# Fitting a nanobody to a bacterial SET domain methyltransferase

The landmark of this site is a tryptophan on a β-strand, its broad indole ring within reach of several binder loops. It belongs to the target, a bacterial SET domain-containing protein-lysine N-methyltransferase, and the binder is a 117-residue nanobody. All structures and outcomes here are computed predictions, with nothing measured at the bench.

Target sequence: MPKPKIFTESDFDVRPSTIKGAGQGLFAKTHIREEDTIGYYTGEVIDENAFHDPERPFSAYVLWVCRTHIIIGEGPKANYTRYINHSDEPNAFLVVSHRWKSARFEALCDIAPGEEIFFNYGEDYWE

Starting nanobody: QVQLQESGGGLVQPGGSLRLSCAASGSLRGVQAVGWYRQAPGKQREPVAISPGRGILEYAEPVKGRFTISRDNAQNKVYLQMNSLKPEDTAVYYCWLFKGFRSRPSWGQGTQVTVSS

The predicted pose of the binder on its target:
Amino acid sequence: MPKPKIFTESDFDVRPSTIKGAGQGLFAKTHIREEDTIGYYTGEVIDENAFHDPERPFSAYVLWVCRTHIIIGEGPKANYTRYINHSDEPNAFLVVSHRWKSARFEALCDIAPGEEIFFNYGEDYWE
Amino acid sequence: QVQLQESGGGLVQPGGSLRLSCAASGSLRGVQAVGWYRQAPGKQREPVAISPGRGILEYAEPVKGRFTISRDNAQNKVYLQMNSLKPEDTAVYYCWLFKGFRSRPSWGQGTQVTVSS
């Protein structure tokens, strides 16, 4: 039986997205199997008071898990998953967990080396 | 940007009930959080009830056991059932929605709730 794969930043390339105007995208360097965990969404963690602070600058990378755990996918604590772009035809999906105060991307299907990874912003899964 | 419109506010006696409704102009599917905030005179706006995605509902301590947030994804509506109302619940109640990536939060205009004998 194949062992669960643990991916790291070195398993991915960050380069211009295949979607015009989307900036950088995330590309697989190795085969990713359906249901593999691609990675966890990380970054600065803030609470709702900080989120609503009018002095706080806008971020396009906000992921709300709960009132005490809101992830800003920017800065030194962010990882490669911040580069996953939206598509209406995704090959990955986002799983958000209140219990573990975490968010992860899972593969919807096999992803070949060289393929860009996408998820649908509007199709979060919760556990 | 999603537009939000509250309704159901009004004057009610202590111990009474009200149900607030919030109509969203877009789909509630896939939004990262929806909820209700309130602002009493002279106070800062504060959270009342938050429904993150399909996650655990979160209530402010003063309203636990009395208020219930719910939503109807088919009608794109969010509700706040308020029971056992007290004078200290008097405030403007705001519907709030955060779609998530690449978006700013949306606020409704507010609906006044007044609890007085």

Numbering runs sequentially along each chain and follows no antibody scheme. That tryptophan is target Trp64, initially surrounded by binder Gln32, Ala33, Trp96 and Phe98. Each candidate is built on the best sequence so far, the working design.

## 1. F98Y

After F98Y, predicted affinity for the target is far lower. Binder Phe98, in CDR3, nestles against target Phe51, Val62 and Trp64, whereas the tyrosine version cannot be placed reliably. The added hydroxyl probably lacks room or a hydrogen-bond partner in this greasy patch.

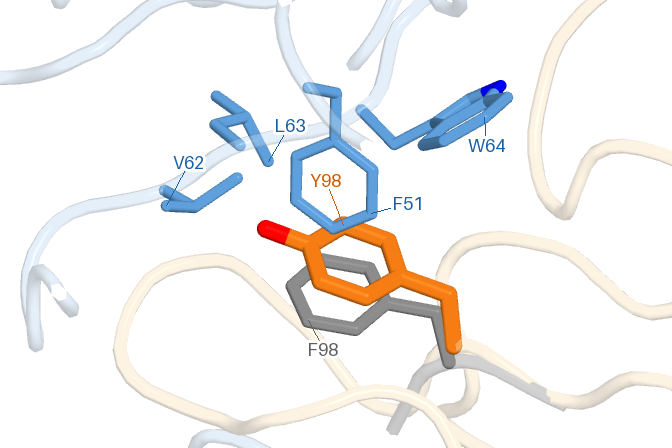
F98Y overlaid on the earlier pose beside target Phe51, Val62, Leu63 and Trp64, with the old side chain gray, the new one orange and the target blue. Here and below, any dashes link polar atoms that lie close in one sampled model; the discussion ignores those that don't recur across predictions.

## 2. I56V/S103G

The I56V/S103G candidate is predicted to fall far short of the working design. Binder Ile56, in CDR2, meets target His98 through packing and a backbone hydrogen bond, while Ser103 in CDR3 only grazes target Phe58. No dependable pose emerges, so a smaller side chain and a floppier loop both remain possible causes.

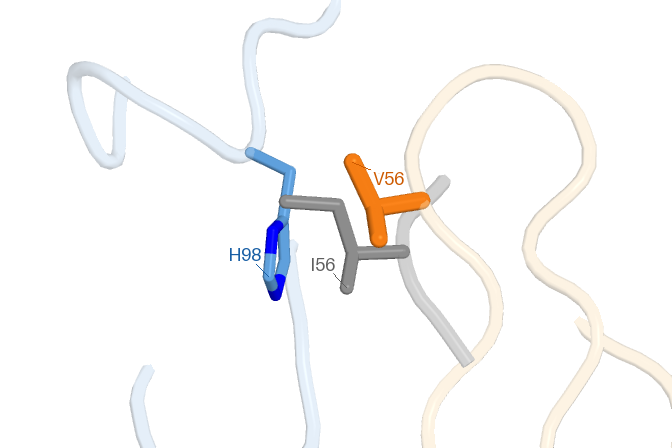
I56V beside target His98.

## 3. F98G

Relative to the working design, F98G seems to strongly disfavor the modelled complex. Glycine removes the ring that lay against target Phe51, Val62 and Trp64. The resulting placement is uncertain, but an unfilled hydrophobic gap is the likely problem.

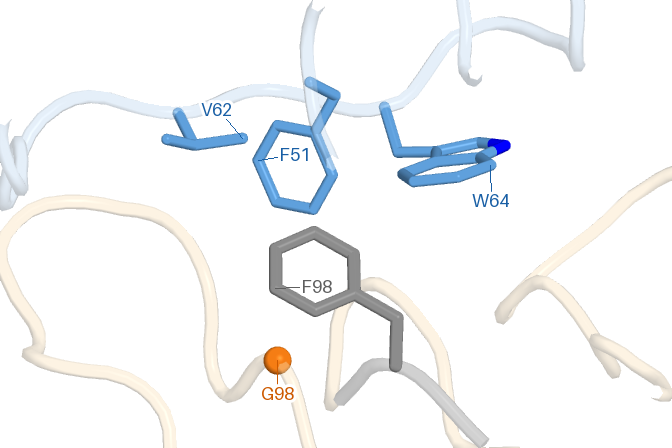
F98G with target Phe51, Val62 and Trp64.

## 4. I56Q/W96T

For I56Q/W96T, the prediction is a large loss of affinity. Glutamine puts a polar group where binder Ile56 met target His98, and threonine strips away the CDR3 indole spanning target His52 and Trp64. Either could hurt, and there is no trustworthy structure to consult.

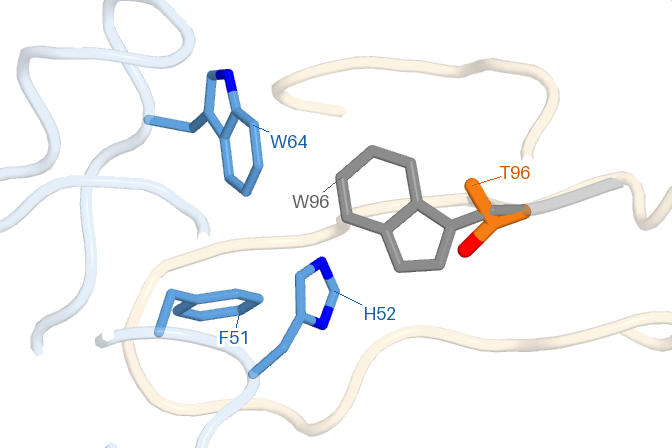
W96T overlaid on the earlier pose, with target Phe51, His52 and Trp64.

## 5. F98W

With F98W, computed affinity drops sharply. The binder no longer settles convincingly against target Phe51, Val62 and Trp64. Since tyrosine, glycine and tryptophan all fare badly, I read this space as sized for a plain phenyl ring.

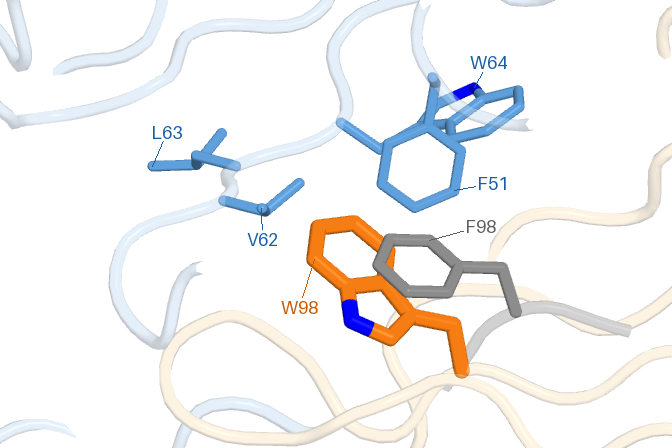
F98W among target Phe51, Val62, Leu63 and Trp64.

## 6. G53W

In the predictions, G53W underperforms the working design by a wide margin. Binder Gly53, in CDR2, just brushes target Trp126, and the replacement yields no credible pose. The loop may need glycine's small size or its unusual backbone freedom.

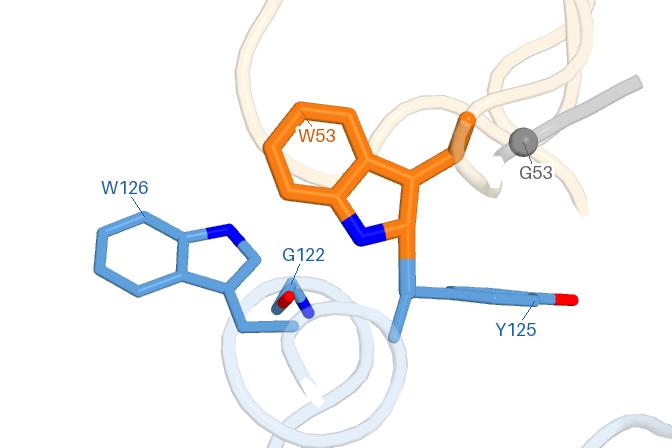
G53W near target Gly122, Tyr125 and Trp126.

## 7. R102K

R102K seems to leave predicted complex formation about where it was. Binder Arg102, in CDR3, rests against target Ala60 and Tyr121 and hydrogen-bonds to both. Lysine keeps the backbone-to-backbone bond with Ala60 and the packing against Tyr121, but loses the other contacts. The bond from binder Ile56 to target His98 also goes. The lost interactions appear to matter little, though with nothing gained, Arg102 stays.

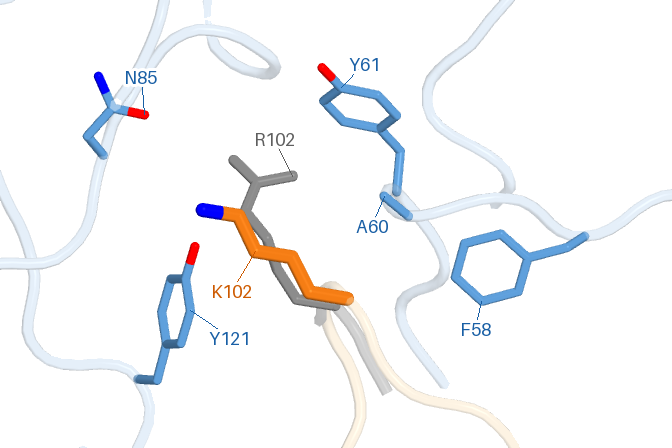
R102K with target Phe58, Ala60, Tyr61, Asn85 and Tyr121.

## 8. P52L/F101M

The expected result of P52L/F101M is a loss of affinity. Binder Phe101, in CDR3, fills a pocket lined by target Tyr41, Tyr61, Val62, Leu63, Phe119 and Tyr121. Methionine reaches only Tyr41, Tyr61 and Phe119.

In CDR2, Leu52 trades proline's contact with target His98 for Trp64, Cys66 and Trp126. Binder Ile56 picks up target Trp126, and the hydrogen bond to target His98 passes from Ile56 to binder Glu58. Poorer pocket filling is a plausible cause, but this pair cannot isolate it.

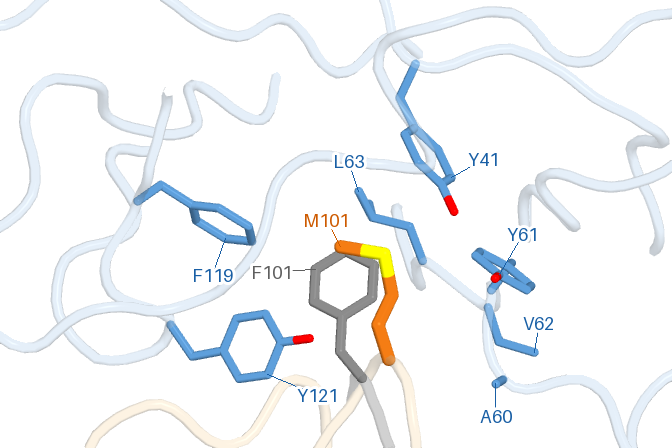
F101M among target residues including Tyr41, Tyr61, Phe119 and Tyr121.

## 9. Y59E/R104W

After Y59E/R104W, modelled affinity is much lower. Binder Tyr59, in CDR2, skims target Arg67, while Arg104 in CDR3 leans on target Phe58. An acid near arginine and an indole near phenylalanine sound attractive, yet no reliable complex forms in the model. The original contacts don't explain why.

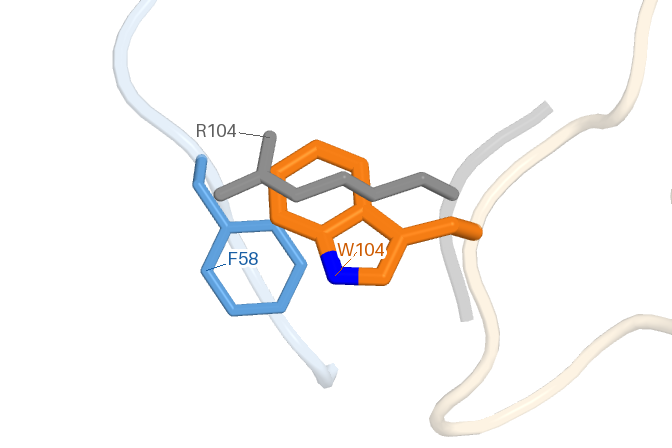
R104W beside target Phe58.

## 10. R29G/G53H

R29G/G53H trails the working design badly in predicted binding. Binder Arg29, in CDR1, and Gly53 make only glancing contact with target Gly122 and Trp126, respectively, and the new pose is unresolved. Trouble at position 53 would echo G53W, although a loosened CDR1 could also contribute.

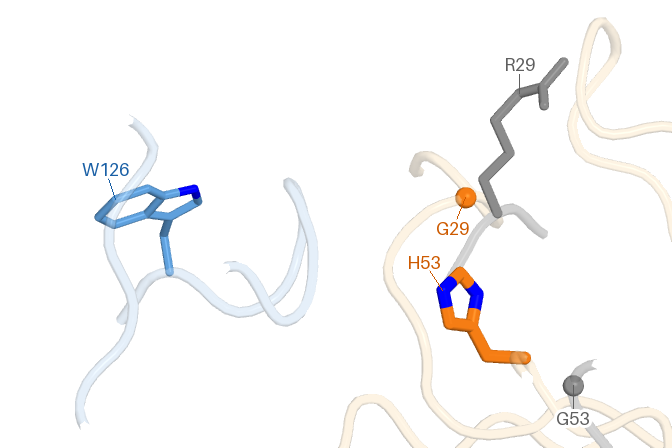
R29G/G53H with target Trp126.

## 11. I56N

Compared with the working design, I56N appears to disfavor binding in the model. Asparagine preserves the backbone hydrogen bond to target His98 but loses the packing against it. This lone replacement suggests that nonpolar contact is what the side chain contributes. The starting sequence is still the working design.

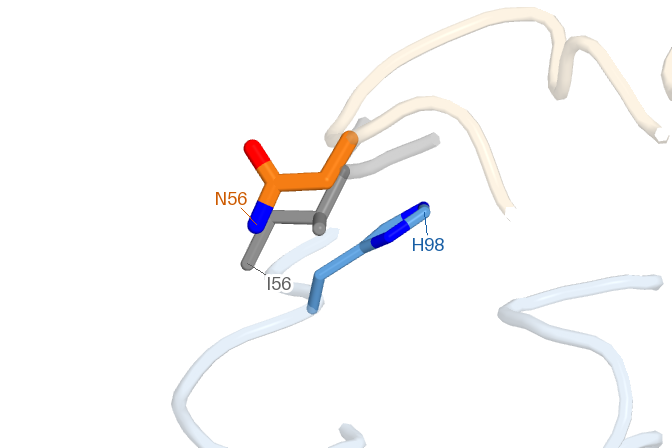
I56N next to target His98.

## 12. P52V

For P52V, the predicted outcome is a gain of affinity. Where binder Pro52 touched target His98, valine engages target Trp64 and Trp126. Its branched hydrocarbon presumably suits those indoles well enough to offset losing binder Arg54's contact with Trp126 and binder Ile56's hydrogen bond to His98.

Leucine reached the same rings in candidate 8, which casts more suspicion on F101M, though leucine may simply fit less well. P52V joins the working design.

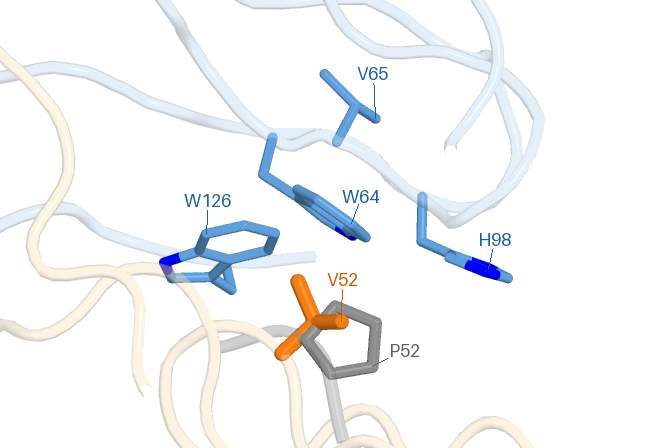
P52V with target Trp64, Val65, His98 and Trp126.

## 13. G53M/P105A

After G53M/P105A, expected affinity is lower. Met53 turns glycine's faint touch into packing against target Asp124 and Trp126, and Ala105 in CDR3 retains proline's contact with target Phe51. Elsewhere, binder Phe101 loses contact with target Leu94, and binder Arg102 stops packing against target Tyr121. The local gain may come at the expense of CDR3 seating, through either replacement.

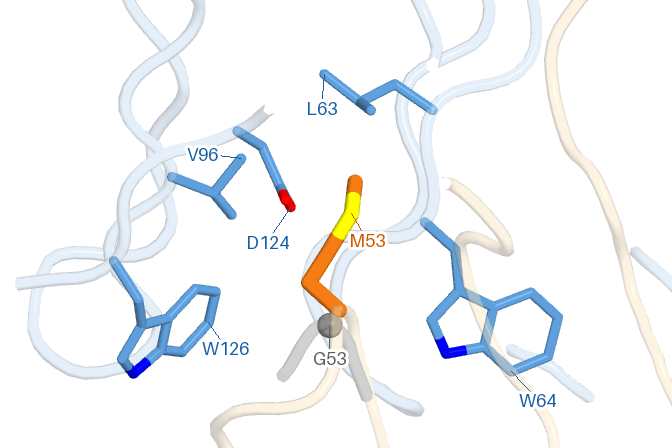
G53M near target Leu63, Trp64, Val96, Asp124 and Trp126.

## 14. R54E/I56L

R54E/I56L is predicted to outperform the working design. Binder Arg54, in CDR2, hardly reaches target Asp124 and Trp126, and glutamate makes no lasting contact. Leu56 keeps isoleucine's packing against target His98 and adds Cys66. Binder Val52 also gains target Cys66, while binder Trp96 gains target Phe51.

Snugger hydrophobic packing is a reasonable explanation, but the charge reversal could contribute too. Both replacements are carried forward alongside P52V.

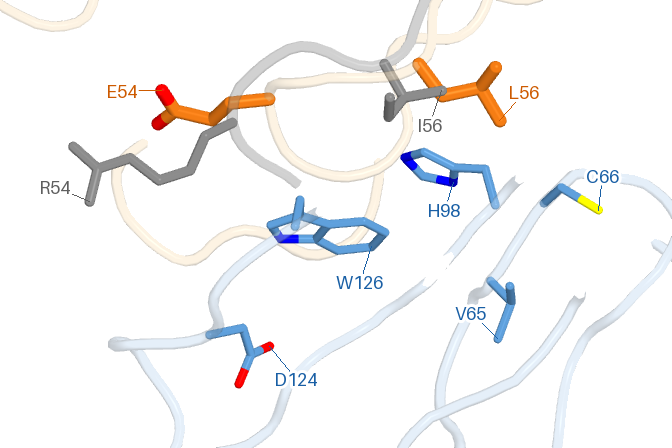
R54E/I56L with target Val65, Cys66, His98, Asp124 and Trp126.

## 15. R104K/P105F

Against the updated working design, R104K/P105F looks strongly unfavorable for predicted complex formation. Binder positions 104 and 105 still meet target Phe58 and Phe51, respectively, so the contacts don't account for the drop. Removing proline might cost CDR3 some useful rigidity.

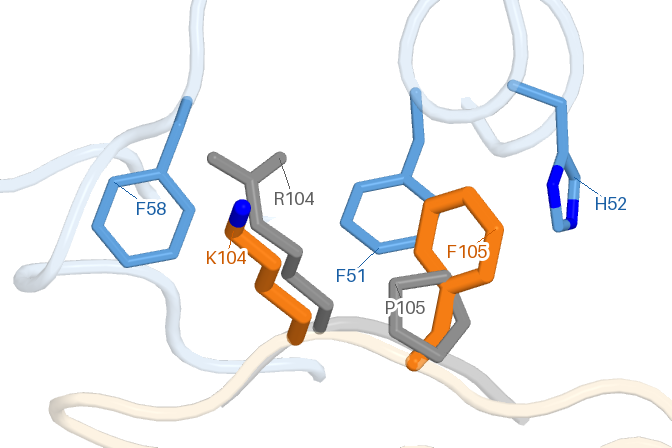
R104K/P105F beside target Phe51, His52 and Phe58.

## 16. E58D

For E58D, the computed outcome is essentially unchanged affinity. Binder Glu58, in CDR2, lies along target Cys66 and Arg67 and hydrogen-bonds to the Arg67 backbone. The shorter aspartate still touches Arg67 and forms a salt bridge with it, but gives up Cys66 and the backbone bond. Binder Val52 also loses a contact it has with target His98 in the working design. The trades apparently cancel, and Glu58 stays.

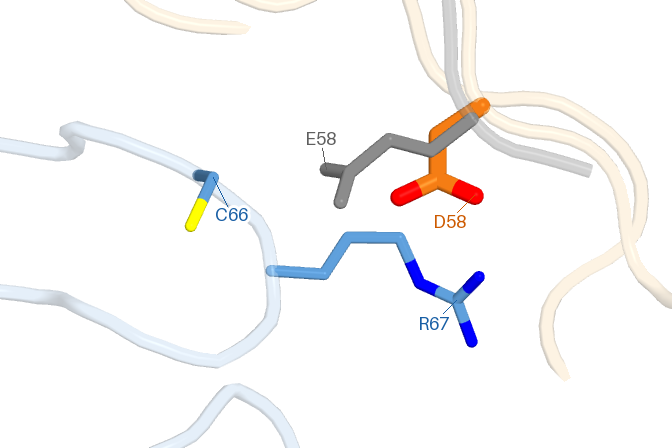
E58D with target Cys66 and Arg67.

## The best design and what the target wants

The best design overall carries P52V/R54E/I56L. It is predicted to bind far better than the starting nanobody, with a confidently modelled interface.

Final sequence: QVQLQESGGGLVQPGGSLRLSCAASGSLRGVQAVGWYRQAPGKQREPVAISVGEGLLEYAEPVKGRFTISRDNAQNKVYLQMNSLKPEDTAVYYCWLFKGFRSRPSWGQGTQVTVSS

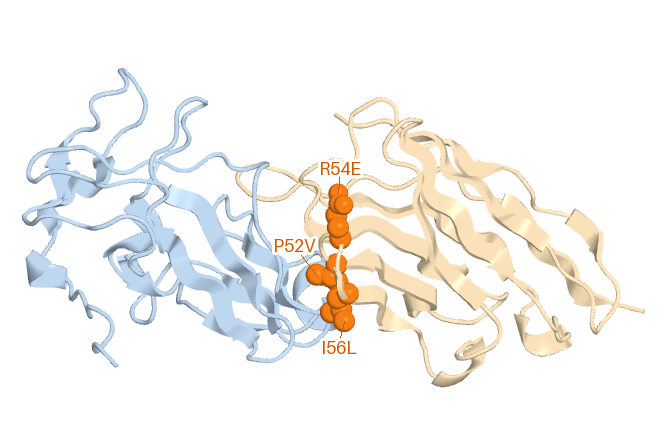
The whole final complex, with the target pale blue, the binder pale orange and the side chains changed by P52V/R54E/I56L as orange spheres.

The predictions favor an aromatic CDR3 core. Binder Trp96 and Phe98 cover target Phe51 and Trp64, and binder Phe101 fills the tyrosine-rich pocket. The case for phenylalanine is firmest at position 98, where replacements were tested alone. Hydrogen bonds frame this core, from binder Gln32 and Arg102 to the target backbone and from framework Tyr37 to target Glu48 and His52.

In CDR2, they favor modest aliphatic side chains: valine at 52 against the target's tryptophans, and leucine at 56, tested only with Glu54, against target Cys66 and His98. Binder position 58 accepts either acid, and 102 accepts lysine or arginine.

They argue against resizing binder Phe98, making position 56 polar or adding bulk at Gly53. On weaker evidence from paired replacements, they also favor leaving binder Trp96, Phe101 and the stretch from Ser103 to Pro105 alone.